Scientist: The target is a reverse transcriptase zinc-binding domain-containing protein from Salix.

Target sequence: MDRLHNQPLPQPPCKLCYEHVEDHTHLFFRCRYSKEVWSAITCKAQIQWTYLPWGAAWEWALTEYDTGPQARIMGMALAATIYHLWQERNRHIHNQHYGSSWKMTEDIIHLIRDKLANTRVEDDLPSRIRRQWEVQ

Starting binder: MTKELLLQAMNHAFEKMDEAIKLEAESGVDLAELSDKMAKILADTLEEVWNIAADGEDNEEDEELLRKLIAQ

Predicted complex (target, then binder):
């Protein structure tokens, strides 16, 4: 932590890729690591995510996914992906272990399937979504 | 429920997370536990935003929840 012996660092680098400053607009989901995970999750969820500039992306997402089970799945996907990415970022800071993006993707998919299978809201799920997520 | 309120709750949560990232960087002290709590709040807020949108019914509880998220 001795910044006086080094040149000033205006902002820390992203701990997942080290290719950009760390901020939320990079972490979610333009970072090479996070984009790999999020692209796999949106593919599984059949979410047509468009990598728009920050504010436009969220306005678009809330407009396109604003009702029914797809809205709930969007929320589940965002929550699970963001928290898993943050936990991985913290593990990189502490140099504890590297989780692969495919493993994180699998963990997130299983979490969403579990949520869909175990909630009473699932009782209203269309059969297409049940097949998509392999839930009964 | 208006999209404006939903967007405000989302933007507020992202801004708070970015503030936590900056505080961690500026302090140089281990704030991982604090930063993890902020990320959990962000994740929970986003899930709640879409749950409220998916509800399909206007109700006072959902509106009150969104205003609390914006105020925190």
């Amino acid at each position: 932590m001795d910044r006086l012996h080094n040149q000033p660092l205006p902002q820390p680098p992203c701990k997942l890729c080290y290719e950009h400053v760390e901020d939320h607009t990079h972490l979610f989901f333009r970072c090479r690591y996070s984009k790999e995970v999020w692209s796999a999750i949106t593919c599984k969820a059949q979410i047509q995510w468009t990598y728009l500039p920050w504010g436009a992306a969220w306005e678009w997402a809330l407009t396109e996914y604003d009702t029914g089970p797809q809205a709930r799945i969007m929320g589940m996907a965002l929550a699970a992906t963001i928290y898993h990415l943050w936990q991985e970022r913290n593990r990189h800071i502490h140099n504890q272990h590297y989780g692969s993006s495919w493993k994180m993707t699998e963990d997130i998919i299983h979490l969403i399937r579990d949520k869909l299978a175990n909630t009473r809201v699932e009782d209203d799920l269309p059969s297409r979504i049940r097949r998509q997520w392999e839930v009964q | 429920m208006t999209k404006e309120l939903l967007l405000q709750a989302m933007n507020h949560a992202f801004e708070k997370m970015d503030e936590a990232i900056k505080l961690e960087a500026e302090s140089g002290v281990d704030l991982a536990e604090l930063s993890d709590k902020m990320a959990k709040i962000l994740a929970d807020t986003l899930e709640e935003v879409w749950n409220i949108a998916a509800d399909g019914e206007d109700n006072e509880e959902d509106e009150e929840l969104l205003r609390k998220l914006i105020a925190q």

Colleague: All structures and binding effects here, however plausible, are computed rather than measured.

Scientist: What does F14D/D36F/A39G do to the binder?

Colleague: This design is predicted to bind far worse. In the parent sequence, F14 on helix 1 nestles among target H24, F28, W54, W58 and I82, while D36 and A39 on helix 2 meet target Y83. No reliable complex emerges, perhaps because aspartate brings charge into a largely nonpolar pocket.

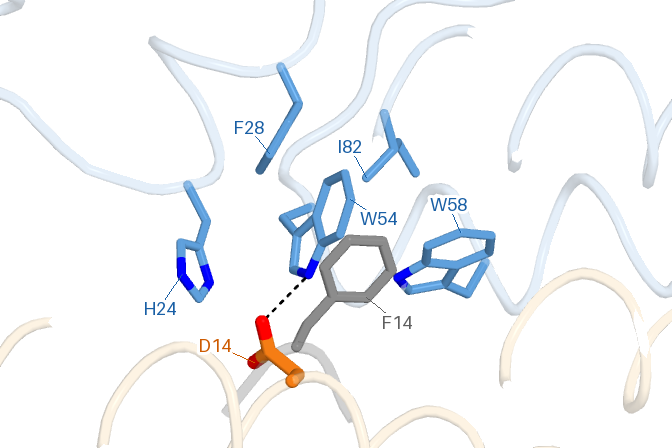
F14D beside target H24, F28, W54, W58 and I82, with the old side chain gray, the new orange and the target blue. In every panel, a dashed line is a polar contact in that particular model; the text counts only contacts that most of the models share.

Scientist: How about L6W/F14L/G28T?

Colleague: The calculation strongly disfavors it. Binder L6 originally touches target L62, while loop residue G28 has no lasting contact. Leucine may underfill the pocket around position 14, but without a dependable structure that remains a guess.

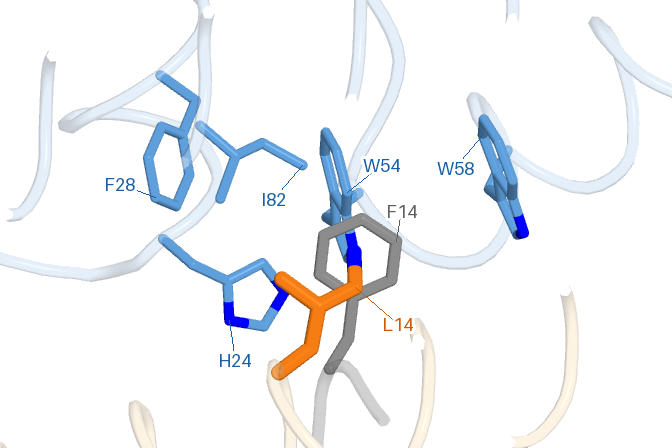
F14L among target H24, F28, W54, W58 and I82.

Scientist: And D36N/L42G/N51M, all on helix 2?

Colleague: It underperforms in silico. The binder loses D36's hydrogen bond to target Y83, L42's contact with target I82 and S35's hold on target W86. None of the replacements engages steadily, and glycine may loosen the helix.

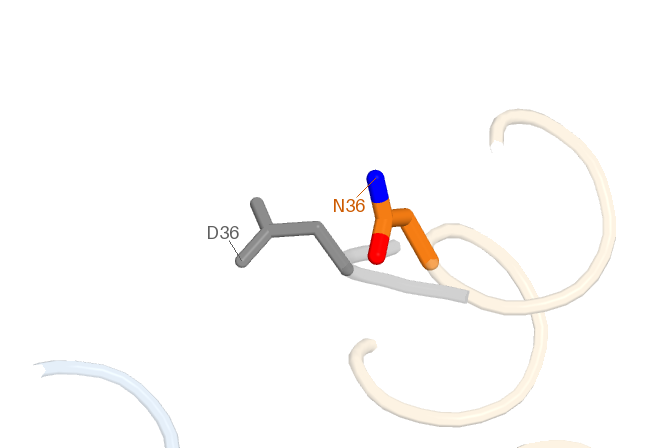
D36N, with the old binder overlaid on the new pose and no target residue near enough to draw.

Scientist: What happens with D36F/E47V/N51S?

Colleague: It is expected to be a weaker binder. F36 meets target Q87 instead of Y83, and S51 still only grazes target R72. Valine cannot keep E47's salt bridge to target K115, a plausible cost.

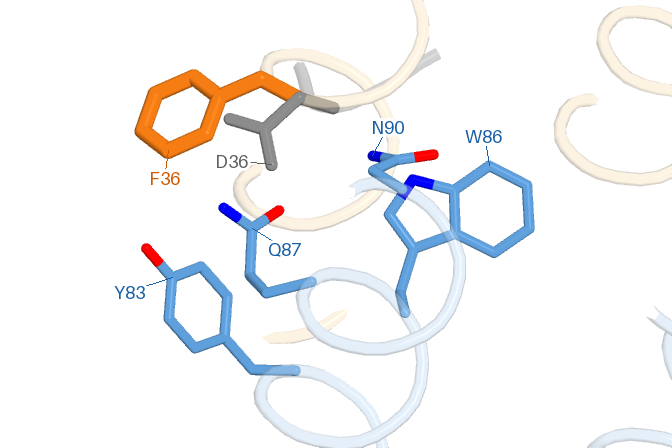
D36F near target Y83, W86, Q87 and N90.

Scientist: What about K3Q/D18A/V49T?

Colleague: It is predicted to bind much more weakly, with no trustworthy placement. Binder K3 and V49 hardly reach the target, so suspicion falls on losing D18's hydrogen bonds to target H24.

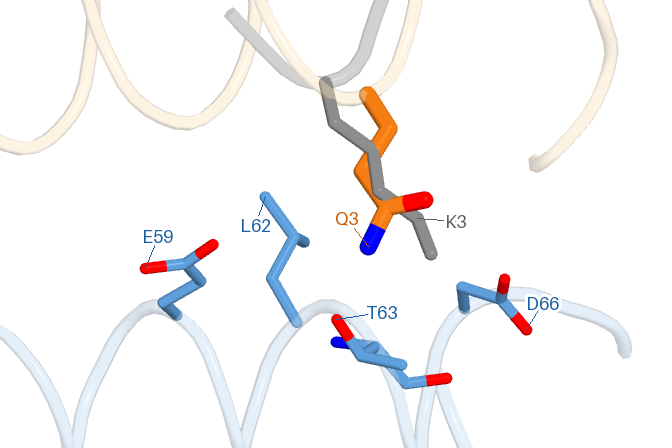
K3Q overlaid on the parent pose, near target E59, L62, T63 and D66.

Scientist: How does L6H/K40W/A54L fare?

Colleague: It underperforms badly in silico. The original residues rest against target L62, Y83 and R72, respectively. Added bulk might crowd these sites, but the modelled complex is too uncertain to say.

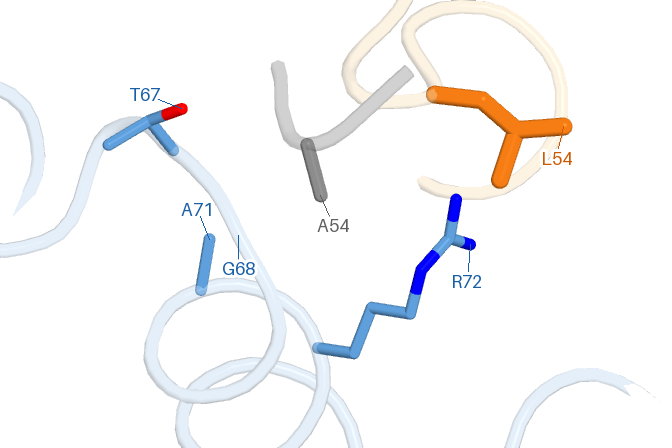
A54L overlaid on the parent pose, near target T67, G68, A71 and R72.

Scientist: And L7I/M17F/W50K?

Colleague: This one is heavily disfavored by the calculation, which finds no convincing arrangement. Binder L7 normally meets target W58, M17 meets target F28 and W86, and W50 on helix 2 fills a target pocket including A61, L62, M74 and L78. Burying lysine there is probably costly.

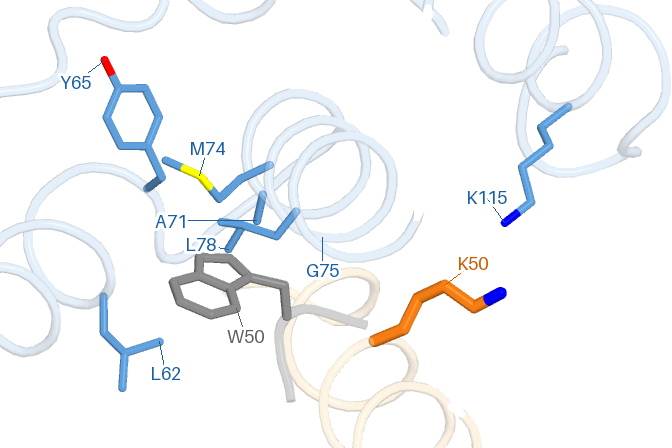
W50K overlaid on the parent pose, near target L62, Y65, M74 and L78.

Scientist: What comes of D18Y/D36F/A43R?

Colleague: A far weaker binder is expected, and its position is unresolved. The aspartates that hydrogen-bond to target H24 and Y83 are gone, and arginine may not fit where little A43 faces target A79.

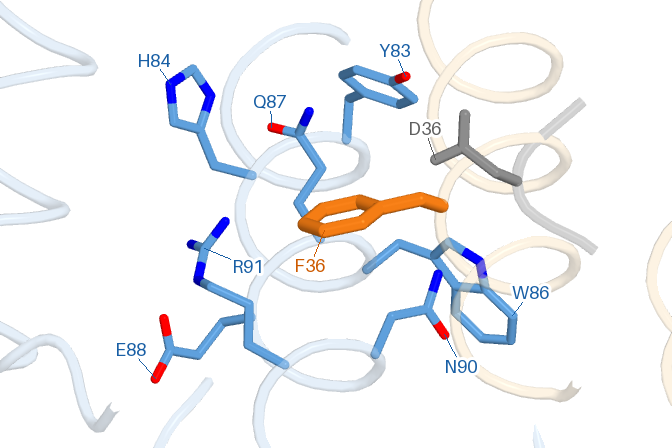
D36F overlaid on the parent pose, near target Y83, W86, Q87 and N90.

Scientist: What about L6F/L7V/E24D on helix 1?

Colleague: It is predicted to bind worse. F6 gains target W58, and D24 keeps the salt bridge to target R89. However, the shorter V7 gives up leucine's close fit against target W58, E59 and L62, and binder D36 loses target Y83, possibly outweighing the gains.

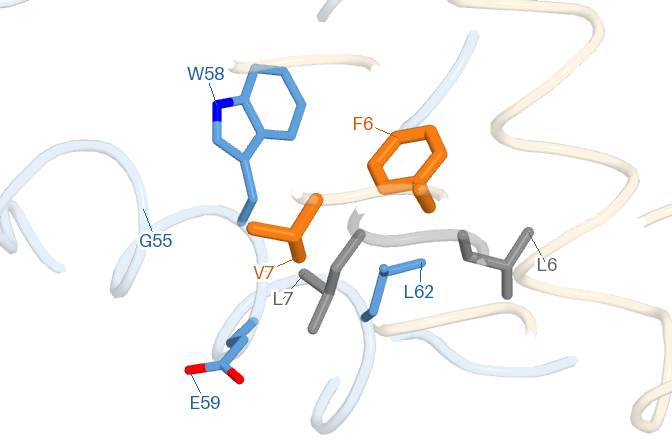
L6F/L7V beside target G55, W58, E59 and L62.

Scientist: And I21R/A32E/W50K?

Colleague: The calculation strongly disfavors it, yielding no credible complex. Binder I21 originally lies against target E22 and W86, while A32 skims target N90 and H94. Every substitution introduces charge, and lysine in W50's pocket is again a suspect.

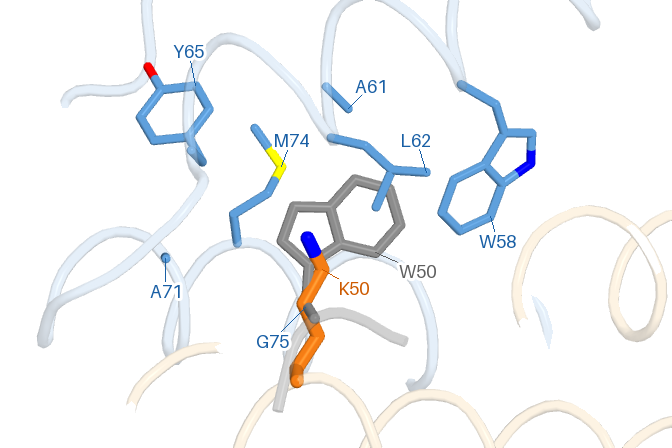
W50K among target W58, A61, L62, Y65 and M74.

Scientist: What does F14W/D18R/D36P do?

Colleague: It is predicted to bind far more weakly. W14 stays in the aromatic pocket and hydrogen-bonds to target H24, but R18 loses aspartate's hydrogen bonds there. P36 scarcely reaches target Y83 and may distort helix 2.

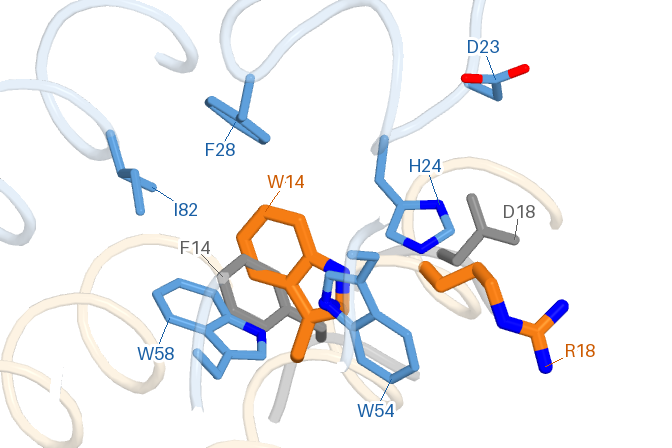
F14W/D18R near target H24, F28, W54 and W58.

Scientist: How about E24D/E47R/V49A?

Colleague: It underperforms in silico. D24 still pairs with target R89, but neither R47 nor A49 holds a contact. Reversing the charge at 47 removes the salt bridge to target K115, again suggesting that an acid suits this spot.

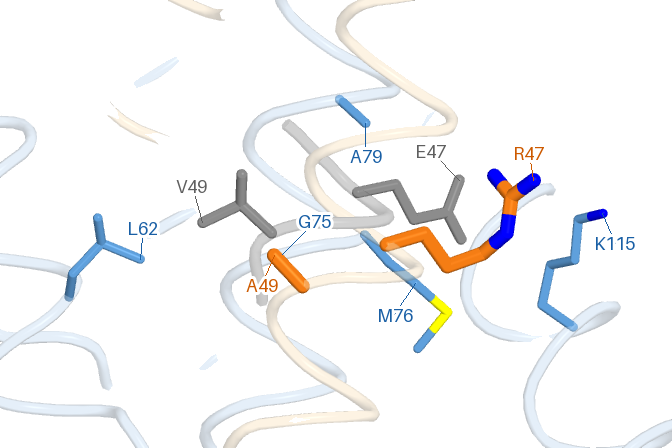
E47R/V49A near target L62, G75, M76, A79 and K115.

Scientist: And K3E/F14L/A25K?

Colleague: It is expected to be a much weaker binder, with no reliable geometry. Binder K3 is peripheral, and A25 originally touches target P12. F14L recurs, hinting that its pocket prefers a ring, though the substitution is not isolated. The starting binder remains the parent sequence.

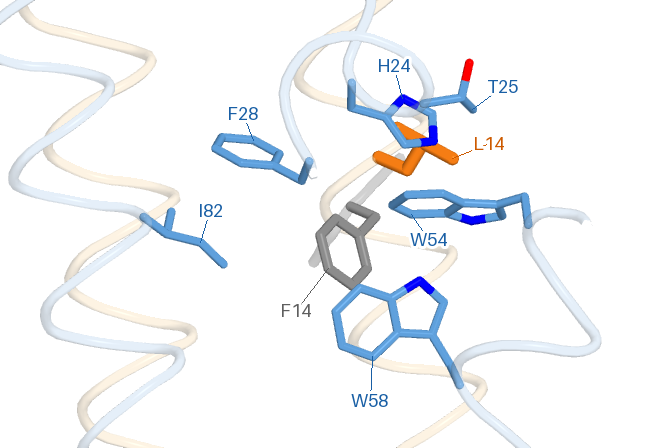
F14L overlaid on the parent pose, among target H24, F28, W54 and W58.

Scientist: What about F14Y/S35V/W50F?

Colleague: This design is predicted to bind better and becomes the parent sequence. Y14 keeps a ring against target H24 and W54 and hydrogen-bonds to the H24 backbone, while binder D18 loses its bond to that backbone. V35 touches target W86 without serine's hydrogen bonds. F50 loses target W58 and Y65 but still occupies the nonpolar pocket, which probably suits it far better than lysine. No single substitution can take the credit.

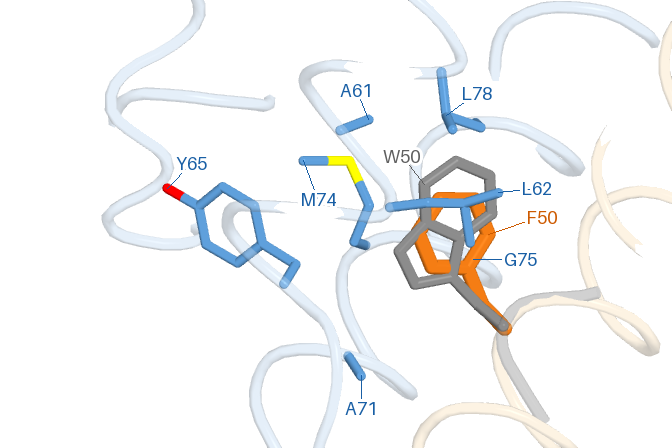
W50F among target A61, L62, A71, M74, G75 and L78.

Scientist: From that parent, what does V35I/A43V/V49I do?

Colleague: It underperforms by a wide margin in silico. I35 and I49 retain target W86 and L62, respectively, while V43 reaches beyond target A79 to I82 and Y83. Binder L6 loses target L62, and D36 loses target Y83. Extra bulk may shift helix 2, though the contacts don't fully explain so large a drop.

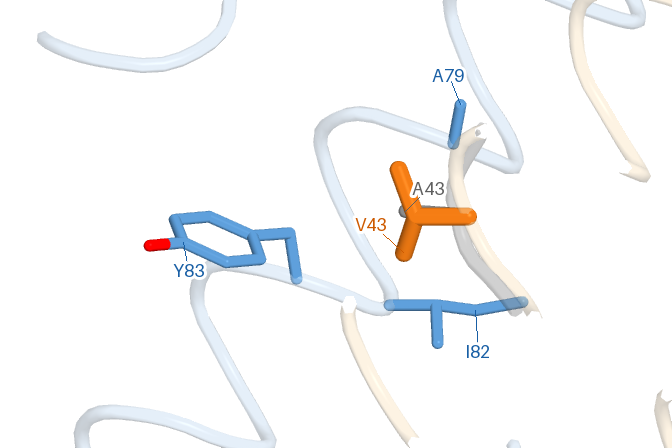
A43V against target A79, I82 and Y83.

Scientist: And M17F/L46I/A53Y, on the same parent?

Colleague: It is predicted to bind more tightly and is carried forward. F17 adds target H24 to its contacts with F28 and W86, and I46 adds target L78 to W58. Where alanine hardly reached, Y53 lies along target D66, T67 and A71 and hydrogen-bonds to the backbone of target L62 and Y65. Binder D36 switches from target Y83 to W86 and N90. Together, these gains may outweigh losses such as E24's salt bridge to target R89.

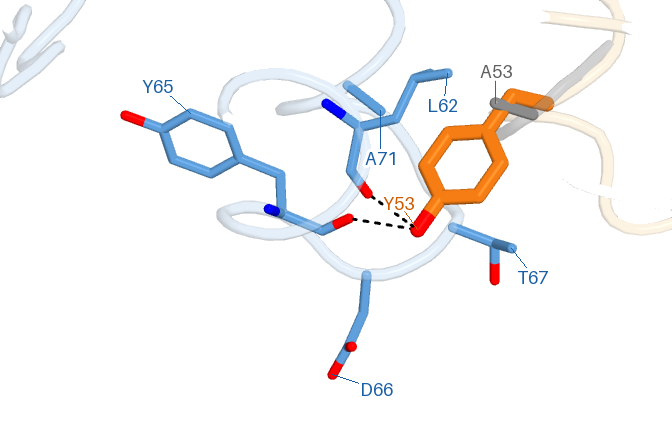
A53Y beside target L62, Y65, D66, T67 and A71.

Scientist: Which design is best overall?

Colleague: The one carrying F14Y/M17F/S35V/L46I/W50F/A53Y, which is predicted to bind far better than the start, with a confidently modelled interface.

Final binder: MTKELLLQAMNHAYEKFDEAIKLEAESGVDLAELVDKMAKILADTIEEVFNIYADGEDNEEDEELLRKLIAQ

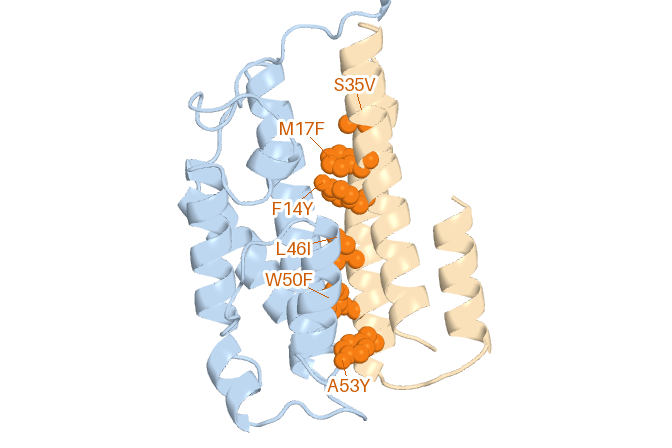
The final complex, with the target pale blue, the binder pale orange and the changed side chains as orange spheres.

Scientist: So what does this target want from a binder?

Colleague: The predictions favor aromatic side chains at binder 14 and 17, around target H24, and at 50, in the pocket by target L62 and L78. The best design also has tyrosine at 53, reaching the target backbone, and aliphatic residues at 7, 35 and 46 against target tryptophans. Acids appear to suit binder 18 and 36 for hydrogen bonding, and 47 for pairing with target K115.

The calculations disfavor designs with charge at binder 14 or 50, leucine at 14, anything tried that is bulkier than alanine at 43, or glycine or proline within helix 2. Because the substitutions come in groups, each preference remains an inference.